# Tuning a helical minibinder against a DUF4468 protein

The target is a DUF4468 domain-containing protein from Flavobacteriaceae, possibly one domain of it: MKKIFRTFILTILLFSQVGISQENENWIKGTIFTKTDTISGFIKSNSISNEGIKFKKDLDSSMEFLTPDLIDRFDINDNIYEKVFIKSFGNYGEYKFGKLMLSGMFNLFLTSVKNYSAAQTSIKEIYILNFNDKTIKLSLNAFSKLKDKKKIAKELEGYDELKNIILKKDFDFNVFFDEIQNLNSDKKNGT

The starting binder has 63 residues: SAEYQYQQRQKLINLVQARDFLREAAARGESSEDDREDIEKAENAIAVLLRENPELLPAFLAQ

Backbone model:
């Protein structure tokens, strides 16, 4: 009886320790990048947002909240997040963190933005396309007007396949994504 | 932190300038429906920033 009880308790403690470690240890190894420095440390996995991250240089260090105004990029769990400029209205815009989805000649980011059009602020996901020092906000959906599609297509001068995909009445983002991936890999891509 | 608070103050200044630019154009009779939507967006963005950073409210009201 006592021998079985000790074995059972030891098994429970090992299981509990593993569970507690995973549930309480949500600081994951990560790297932050500034213009001048690369700093290894720990990022709180549930703090990742387009606004910033919680970071510790060491697990016993003070927590810092790092925004796009403070760092250029962070890497965690094999994902790259970089600051991207997002124009909101008039001449106003902000840097937000975006997840790098495709890289190459074209960099495609997934991010979220606040929608200020309603009495209540809401959040929507958008894609940002960076190439040739241009930044294009891809806020296209089933209700996008041809006028808005034409504005995006005009920024894609020289890339007729991308323009044609954007201008289709049945715009399919997956087709657009695949063409970006094709262009990134097809180069003479020594680039 | 002091750096974070400095940057939120700069963001507020930029938002107010954007709102005032749009309001001034509307006052000259140069407003469109797009411009009215942008004024509303600017006002909502200021309200959100002040709600998230209440320490900015006294300076905002003093101007």
């Amino acid at each position: 009886m006592k021998k079985i009880f000790r074995t059972f308790i030891l098994t429970i403690l090992l299981f509990s320790q593993v569970g507690i470690s995973q549930e309480n240890e949500n600081w994951i190894k990560g790297t932050i990048f500034t213009k001048t420095d690369t700093i290894s440390g720990f990022i709180k996995s549930n703090s990742i947002s387009n606004e910033g991250i919680k970071f510790k240089k060491d697990l016993d260090s003070s927590m810092e909240f790092l925004t796009p105004d403070l760092i250029d990029r962070f890497d965690i769990n094999d994902n790259i997040y970089e600051k991207v400029f997002i124009k909101s209205f008039g001449n106003y815009g902000e840097y937000k963190f975006g997840k790098l989805m495709l890289s190459g000649m074209f960099n495609l980011f997934l991010t979220s933005v606040k929608n200020y059009s309603a009495a209540q602020t809401s959040i929507k996901e958008i894609y940002i396309l960076n190439f040739n020092d241009k930044t294009i906000k891809l806020s296209l959906n089933a209700f996008s007007k041809l006028k808005d599609k034409k504005k995006i297509a005009k920024e894609l001068e020289g890339y007729d396949e991308l323009k044609n995909i954007i201008l289709k009445k049945d715009f399919d983002f997956n087709v657009f994504f695949d063409e970006i991936q094709n262009l990134n890999s097809d180069k003479k891509n020594g680039t | 932190s002091a750096e974070y608070q400095y940057q939120q103050r700069q963001k507020l200044i930029n938002l107010v300038q954007a709102r005032d630019f749009l309001r001034e154009a509307a006052a000259r009779g140069e407003s469109s429906e797009d411009d009215r939507e942008d004024i509303e967006k600017a006002e909502n963005a200021i309200a959100v920033l002040l709600r998230e950073n209440p320490e900015l409210l006294p300076a905002f009201l003093a101007q």

The target site includes strand residues F89, Y92, E94, K114 and Y116, the loops at G90–N91 and S117–Q120, and the helical lysines K147 and K151. All structures and effects here are computed, not measured, with each effect based on a model's rating of the predicted interface. Every round mutates the parent sequence, meaning the best binder so far.

## Facing the target's aromatic residues

Round 1 introduces L15I/V48G, in helices 1 and 2 respectively. The model cannot place the starting binder reliably, so the old contacts are unknown. The pair is predicted to strengthen binding and becomes the parent sequence. I15 rests against target F89 and Y92, while G48 grazes target Y116 and T121. A better hydrophobic fit, less crowding, or both may be responsible.

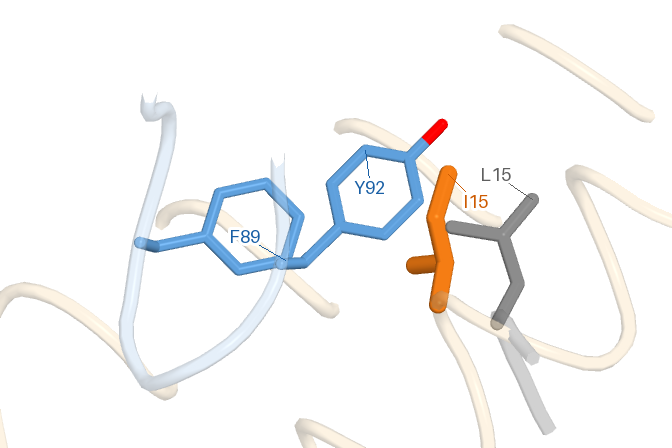
L15I beside target F89 and Y92, with the old side chain gray, the new one orange and target residues blue. Dashes in these pictures mark polar contacts in a single prediction; the discussion ignores those that don't recur across predictions.

Round 2 tries N14K/F21E. N14 lies against target Y92, and F21 has no stable partner. Binding is predicted to strengthen, and both mutations stay. K14 keeps the Y92 contact, and E21 brushes target N91. Replacing an unengaged aromatic ring with a polar group may suit this loop, though its share is unknown.

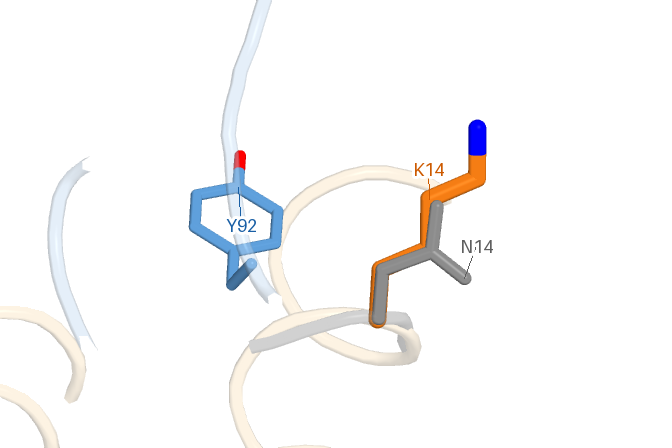
N14K next to target Y92.

Round 3 makes Q7R/A25K, at two positions without lasting target contacts. The change is predicted to strengthen binding and is carried forward. R7 just reaches target F65, K25 stays unengaged, and binder A18 loosens from target F89. These contacts do not explain the gain.

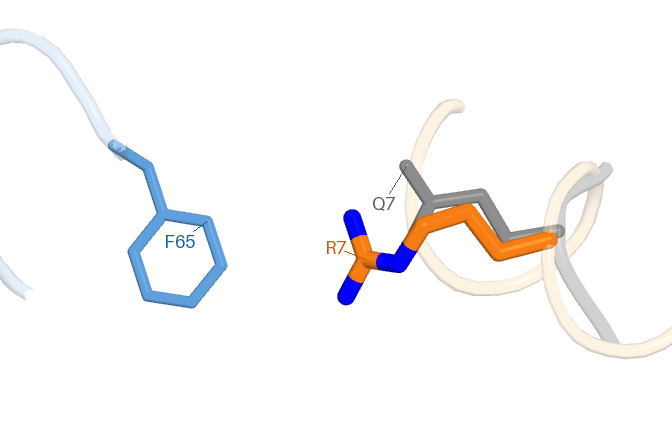
Q7R with target F65.

## The charged flanks

Round 4 tests D34I/D38N. D34 forms a salt bridge with target K151, while D38 leans on target F89 and hydrogen-bonds to the G90 backbone. The prediction is much weaker binding. I34 finds no partner, N38 keeps only the F89 contact, and binder E37 loses its bridge to target K147. The acids probably hold this end of helix 2 in place.

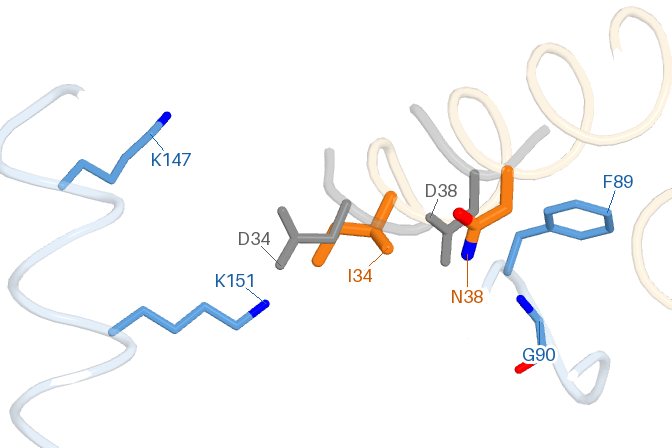
D34I/D38N among target F89, G90, K147 and K151.

Round 5 brings K11Y/A42I. K11 touches target Y92 and pairs with E94, close to the target's like-charged K96; A42 sits on target F89. Together the mutations are predicted to weaken binding sharply. Y11 meets E94 without a salt bridge, and I42 stays on F89. Lost charge pairing or added bulk may outweigh the new bridges from binder R7 to target E51 and D69.

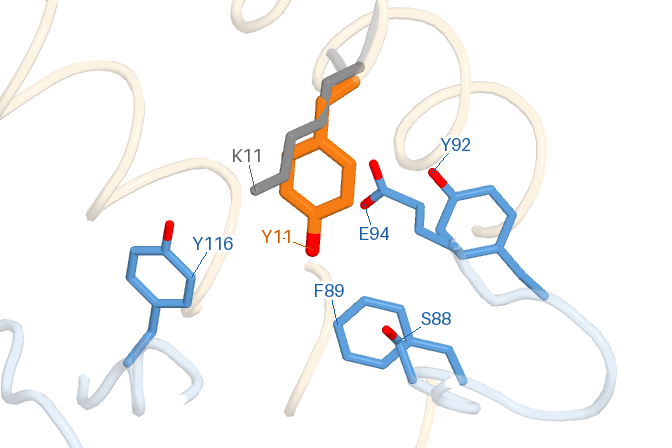
K11Y near target F89, Y92, E94 and Y116.

## Helix 2 across target F89 and Y116

Round 6 substitutes A45I/G48I. A45 nestles against target F89 and Y116, and G48 skims target Y116 and T121. Predicted binding weakens greatly. Both isoleucines contact Y116, and I45 retains F89, but binder E21, L22 and N44 lose their respective contacts with target N91, G90 and Y116. The larger side chains may prop the binder away.

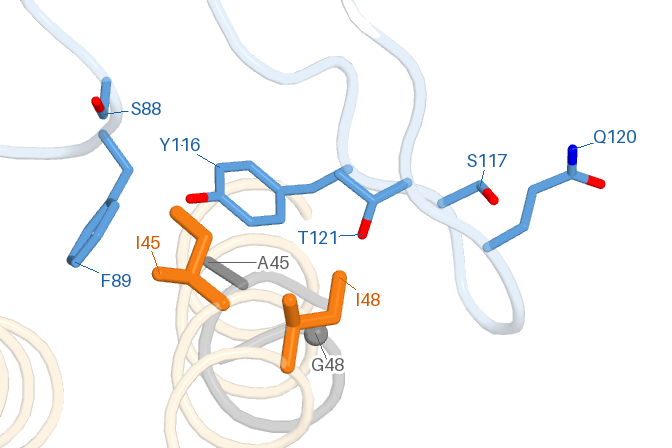
A45I/G48I facing target F89, Y116, S117 and T121.

Round 7 changes the same two small residues over target Y116 with A45L/G48D. This too is predicted to weaken binding greatly. L45 holds Y116 but not target F89, and D48 touches Y116 and bridges to target K114. Binder L22 leaves target G90, and binder R51 loses a bond to the target's A118 backbone. Both rounds suggest there is little room here.

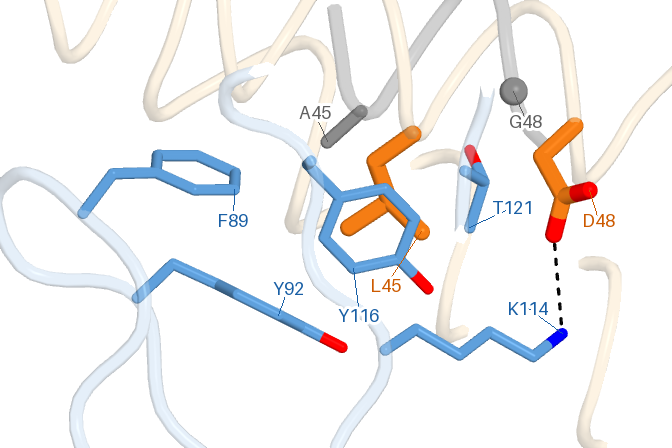
A45L/G48D with target F89, K114 and Y116.

Round 8 pairs E33R/A42G. E33 only grazes target K147, whereas A42 rests on target F89. Predicted binding is essentially unchanged, so the parent sequence stands. R33 puts a positive charge near K147, and G42 retains only a light touch on F89. Binder A18 settles onto target F89 and Y92, perhaps compensating.

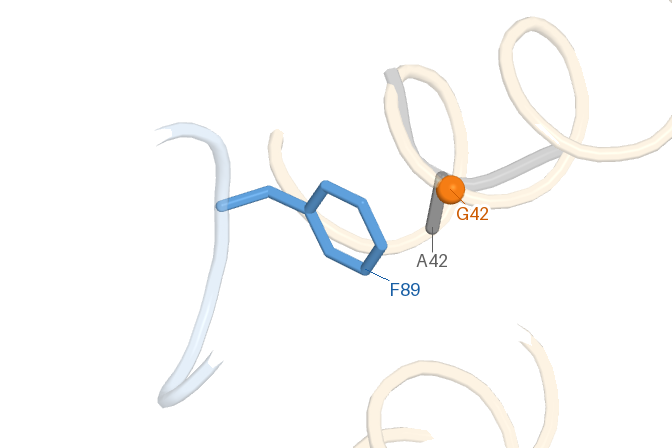
A42G beside target F89.

## Around the target's G90 loop and K147

Round 9 applies A18L/E52V. A18 lightly touches target F89 and Y92, and E52 forms a salt bridge with target K114. A large weakening of binding is predicted. L18 presses on F89 and V52 on target Y116, but the bridge disappears, as do the contacts of binder E21 and L22 with the target loop. The added hydrophobic contact seems a poor exchange.

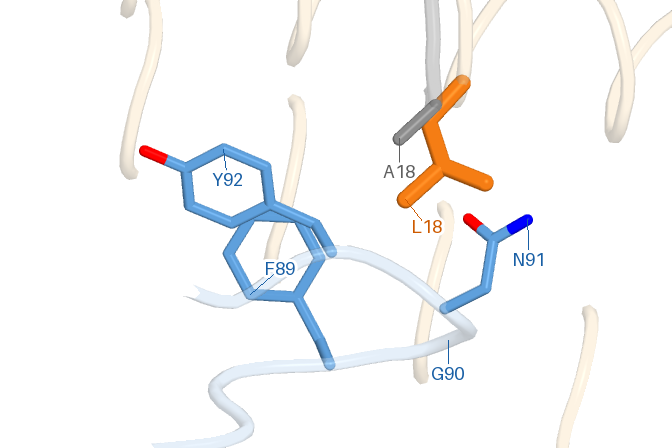
A18L near target F89, G90, N91 and Y92.

Round 10, A18G/E37L, alters that same alanine and the glutamate paired with target K147. It is predicted to weaken binding severely. Neither new residue engages the target, and binder E21 and L22 again lose their loop contacts. The missing salt bridge, or glycine's tendency to loosen a helix, could account for this.

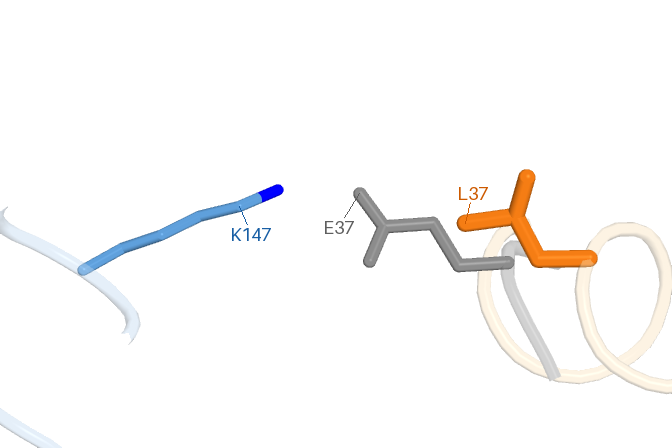
E37L and target K147.

Round 11 uses K11P/E37M, replacing the partners of target E94 and K147. Modelled binding is far weaker. P11 makes only glancing contact with target Y92 and E94, and M37 has no steady partner. Both salt bridges go, and proline probably disturbs helix 1 as well.

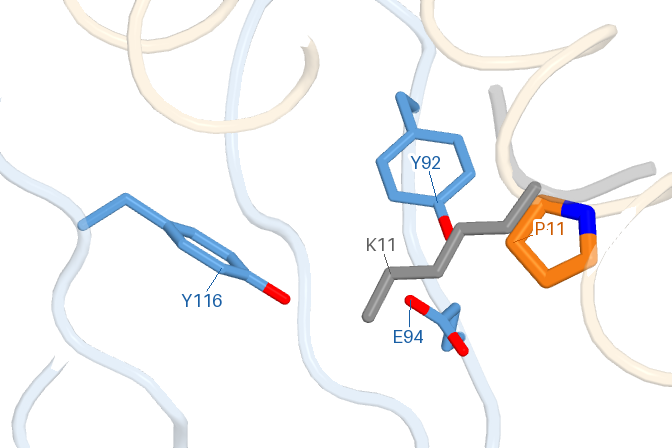
K11P with target Y92, E94 and Y116.

## Behind the contact face

Round 12 makes I39L/A59V, in helices 2 and 3, where neither residue has a persistent target contact. The pair is predicted to strengthen binding and joins the parent sequence. L39 and V59 also stay off the target. Better packing within the binder is conceivable, but the contacts offer no explanation.

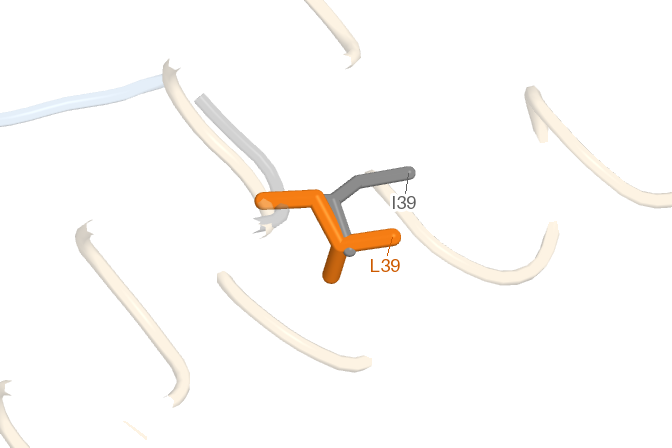
I39L, with no target residue near enough to draw.

## The aromatic patch and its rim

Round 13 tries A18M/A42L. A18 skims target F89 and Y92, and A42 lies against F89. Binding is predicted to weaken substantially. M18 now contacts both rings and L42 stays on F89, yet binder D38 loses its hold on target F89 and G90. Extra bulk around F89 likely shifts the binder.

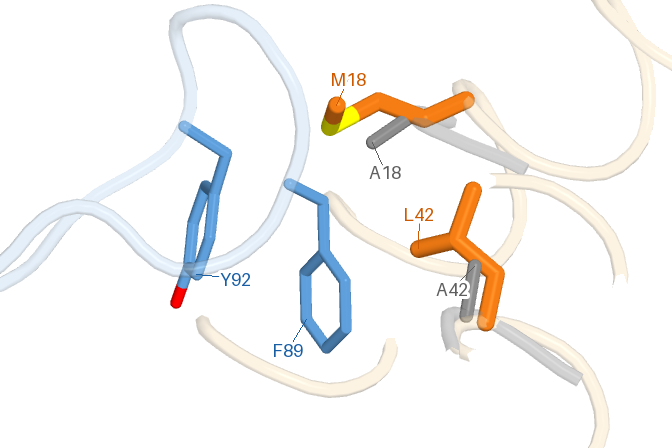
A18M/A42L around target F89 and Y92.

Round 14 introduces R7M/N44V. In this parent sequence R7 rests on target F65, and N44 on target Y116 and S117. The mutations are predicted to weaken binding. M7 moves to target E51, V44 keeps both neighbours, and binder R51 slips off target A119. Losing either polar side chain might matter, but the cause is unclear.

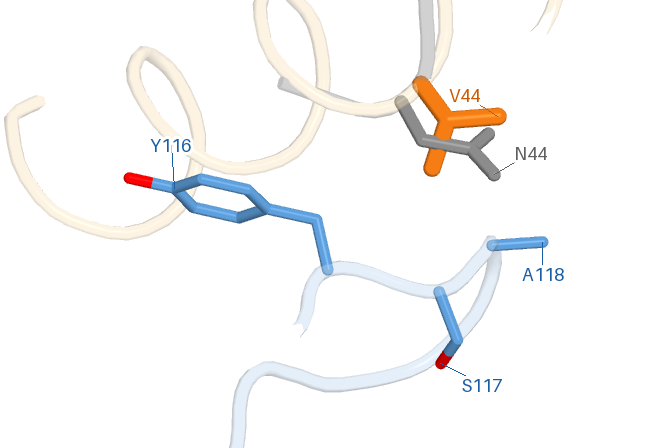
N44V alongside target Y116, S117 and A118.

Round 15 tests R7Q/I15R, changing the residue on target F65 and the one on target F89 and Y92. Predicted binding weakens steeply. Q7 hydrogen-bonds to target D69, while R15 keeps both ring contacts, hydrogen-bonds to target Y92 and Y116, and bridges to target E94. The contacts alone do not explain the loss; burying a charge among aromatics may cost more than these bonds return.

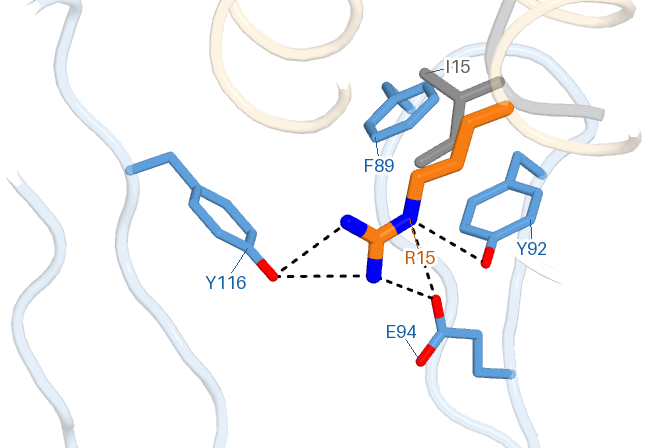
I15R among target F89, Y92, E94 and Y116.

Round 16 substitutes A42E/N44Q, where A42 meets target F89 and N44 meets target Y116 and S117. The pair is predicted to weaken binding drastically. The model no longer settles on a reliable placement, so new contacts cannot be assigned. A larger, charged side chain forced against F89 is a plausible cause.

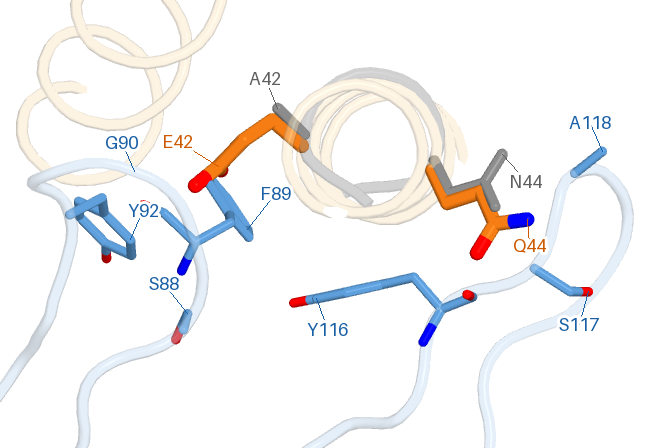
A42E/N44Q laid onto the parent sequence's pose, near target F89, Y116 and S117.

Round 17 brings E37F/L49I. E37 pairs with target K147, and L49 brushes target Y116. The prediction is weaker binding, and the parent sequence is retained. I49 sits more firmly on Y116 and binder K11 gains a hydrogen bond to it, but F37 has no stable partner. As with leucine and methionine at 37, the lost salt bridge is a likely cost.

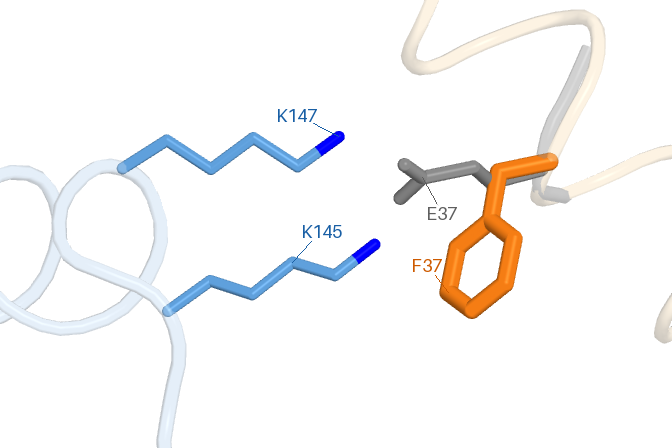
E37F near target K145 and K147.

## What this target wants from a binder

The best design comes from round 12 and carries Q7R/N14K/L15I/F21E/A25K/I39L/V48G/A59V. It is predicted to bind far more strongly than the start, with a confidently modelled interface.

Its sequence is: SAEYQYRQRQKLIKIVQARDELREKAARGESSEDDREDLEKAENAIAGLLRENPELLPVFLAQ

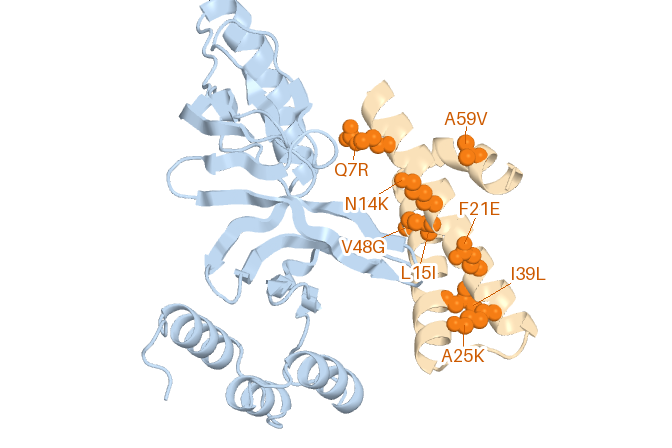
The final complex, with the target pale blue, the binder pale orange and side chains that differ from the start as orange spheres.

The predictions favor a close fit over target F89, Y92 and Y116. The binder supplies hydrophobic I15, the long side chains of K14 and K41, polar N44, and small residues at A18, A42, A45 and G48. Every pair that enlarges one of those small residues is predicted to weaken binding greatly, while glycine at 42 appears tolerated.

Around that patch, they favor complementary charges: binder K11 for target E94, D34 and E37 for the target's K147/K151 pair, and E52 for target K114. Binder E21, L22 and D38 hold the target's G90–N91 loop, binder R51 hydrogen-bonds along target S117–T121, and binder R7 reaches target F65.

They disfavor bulk over the aromatic rings, charge at binder positions 15 or 42, proline within helix 1, and trading salt bridges for hydrophobic residues. Because every mutation is tested with a partner, these preferences for individual positions remain inferences.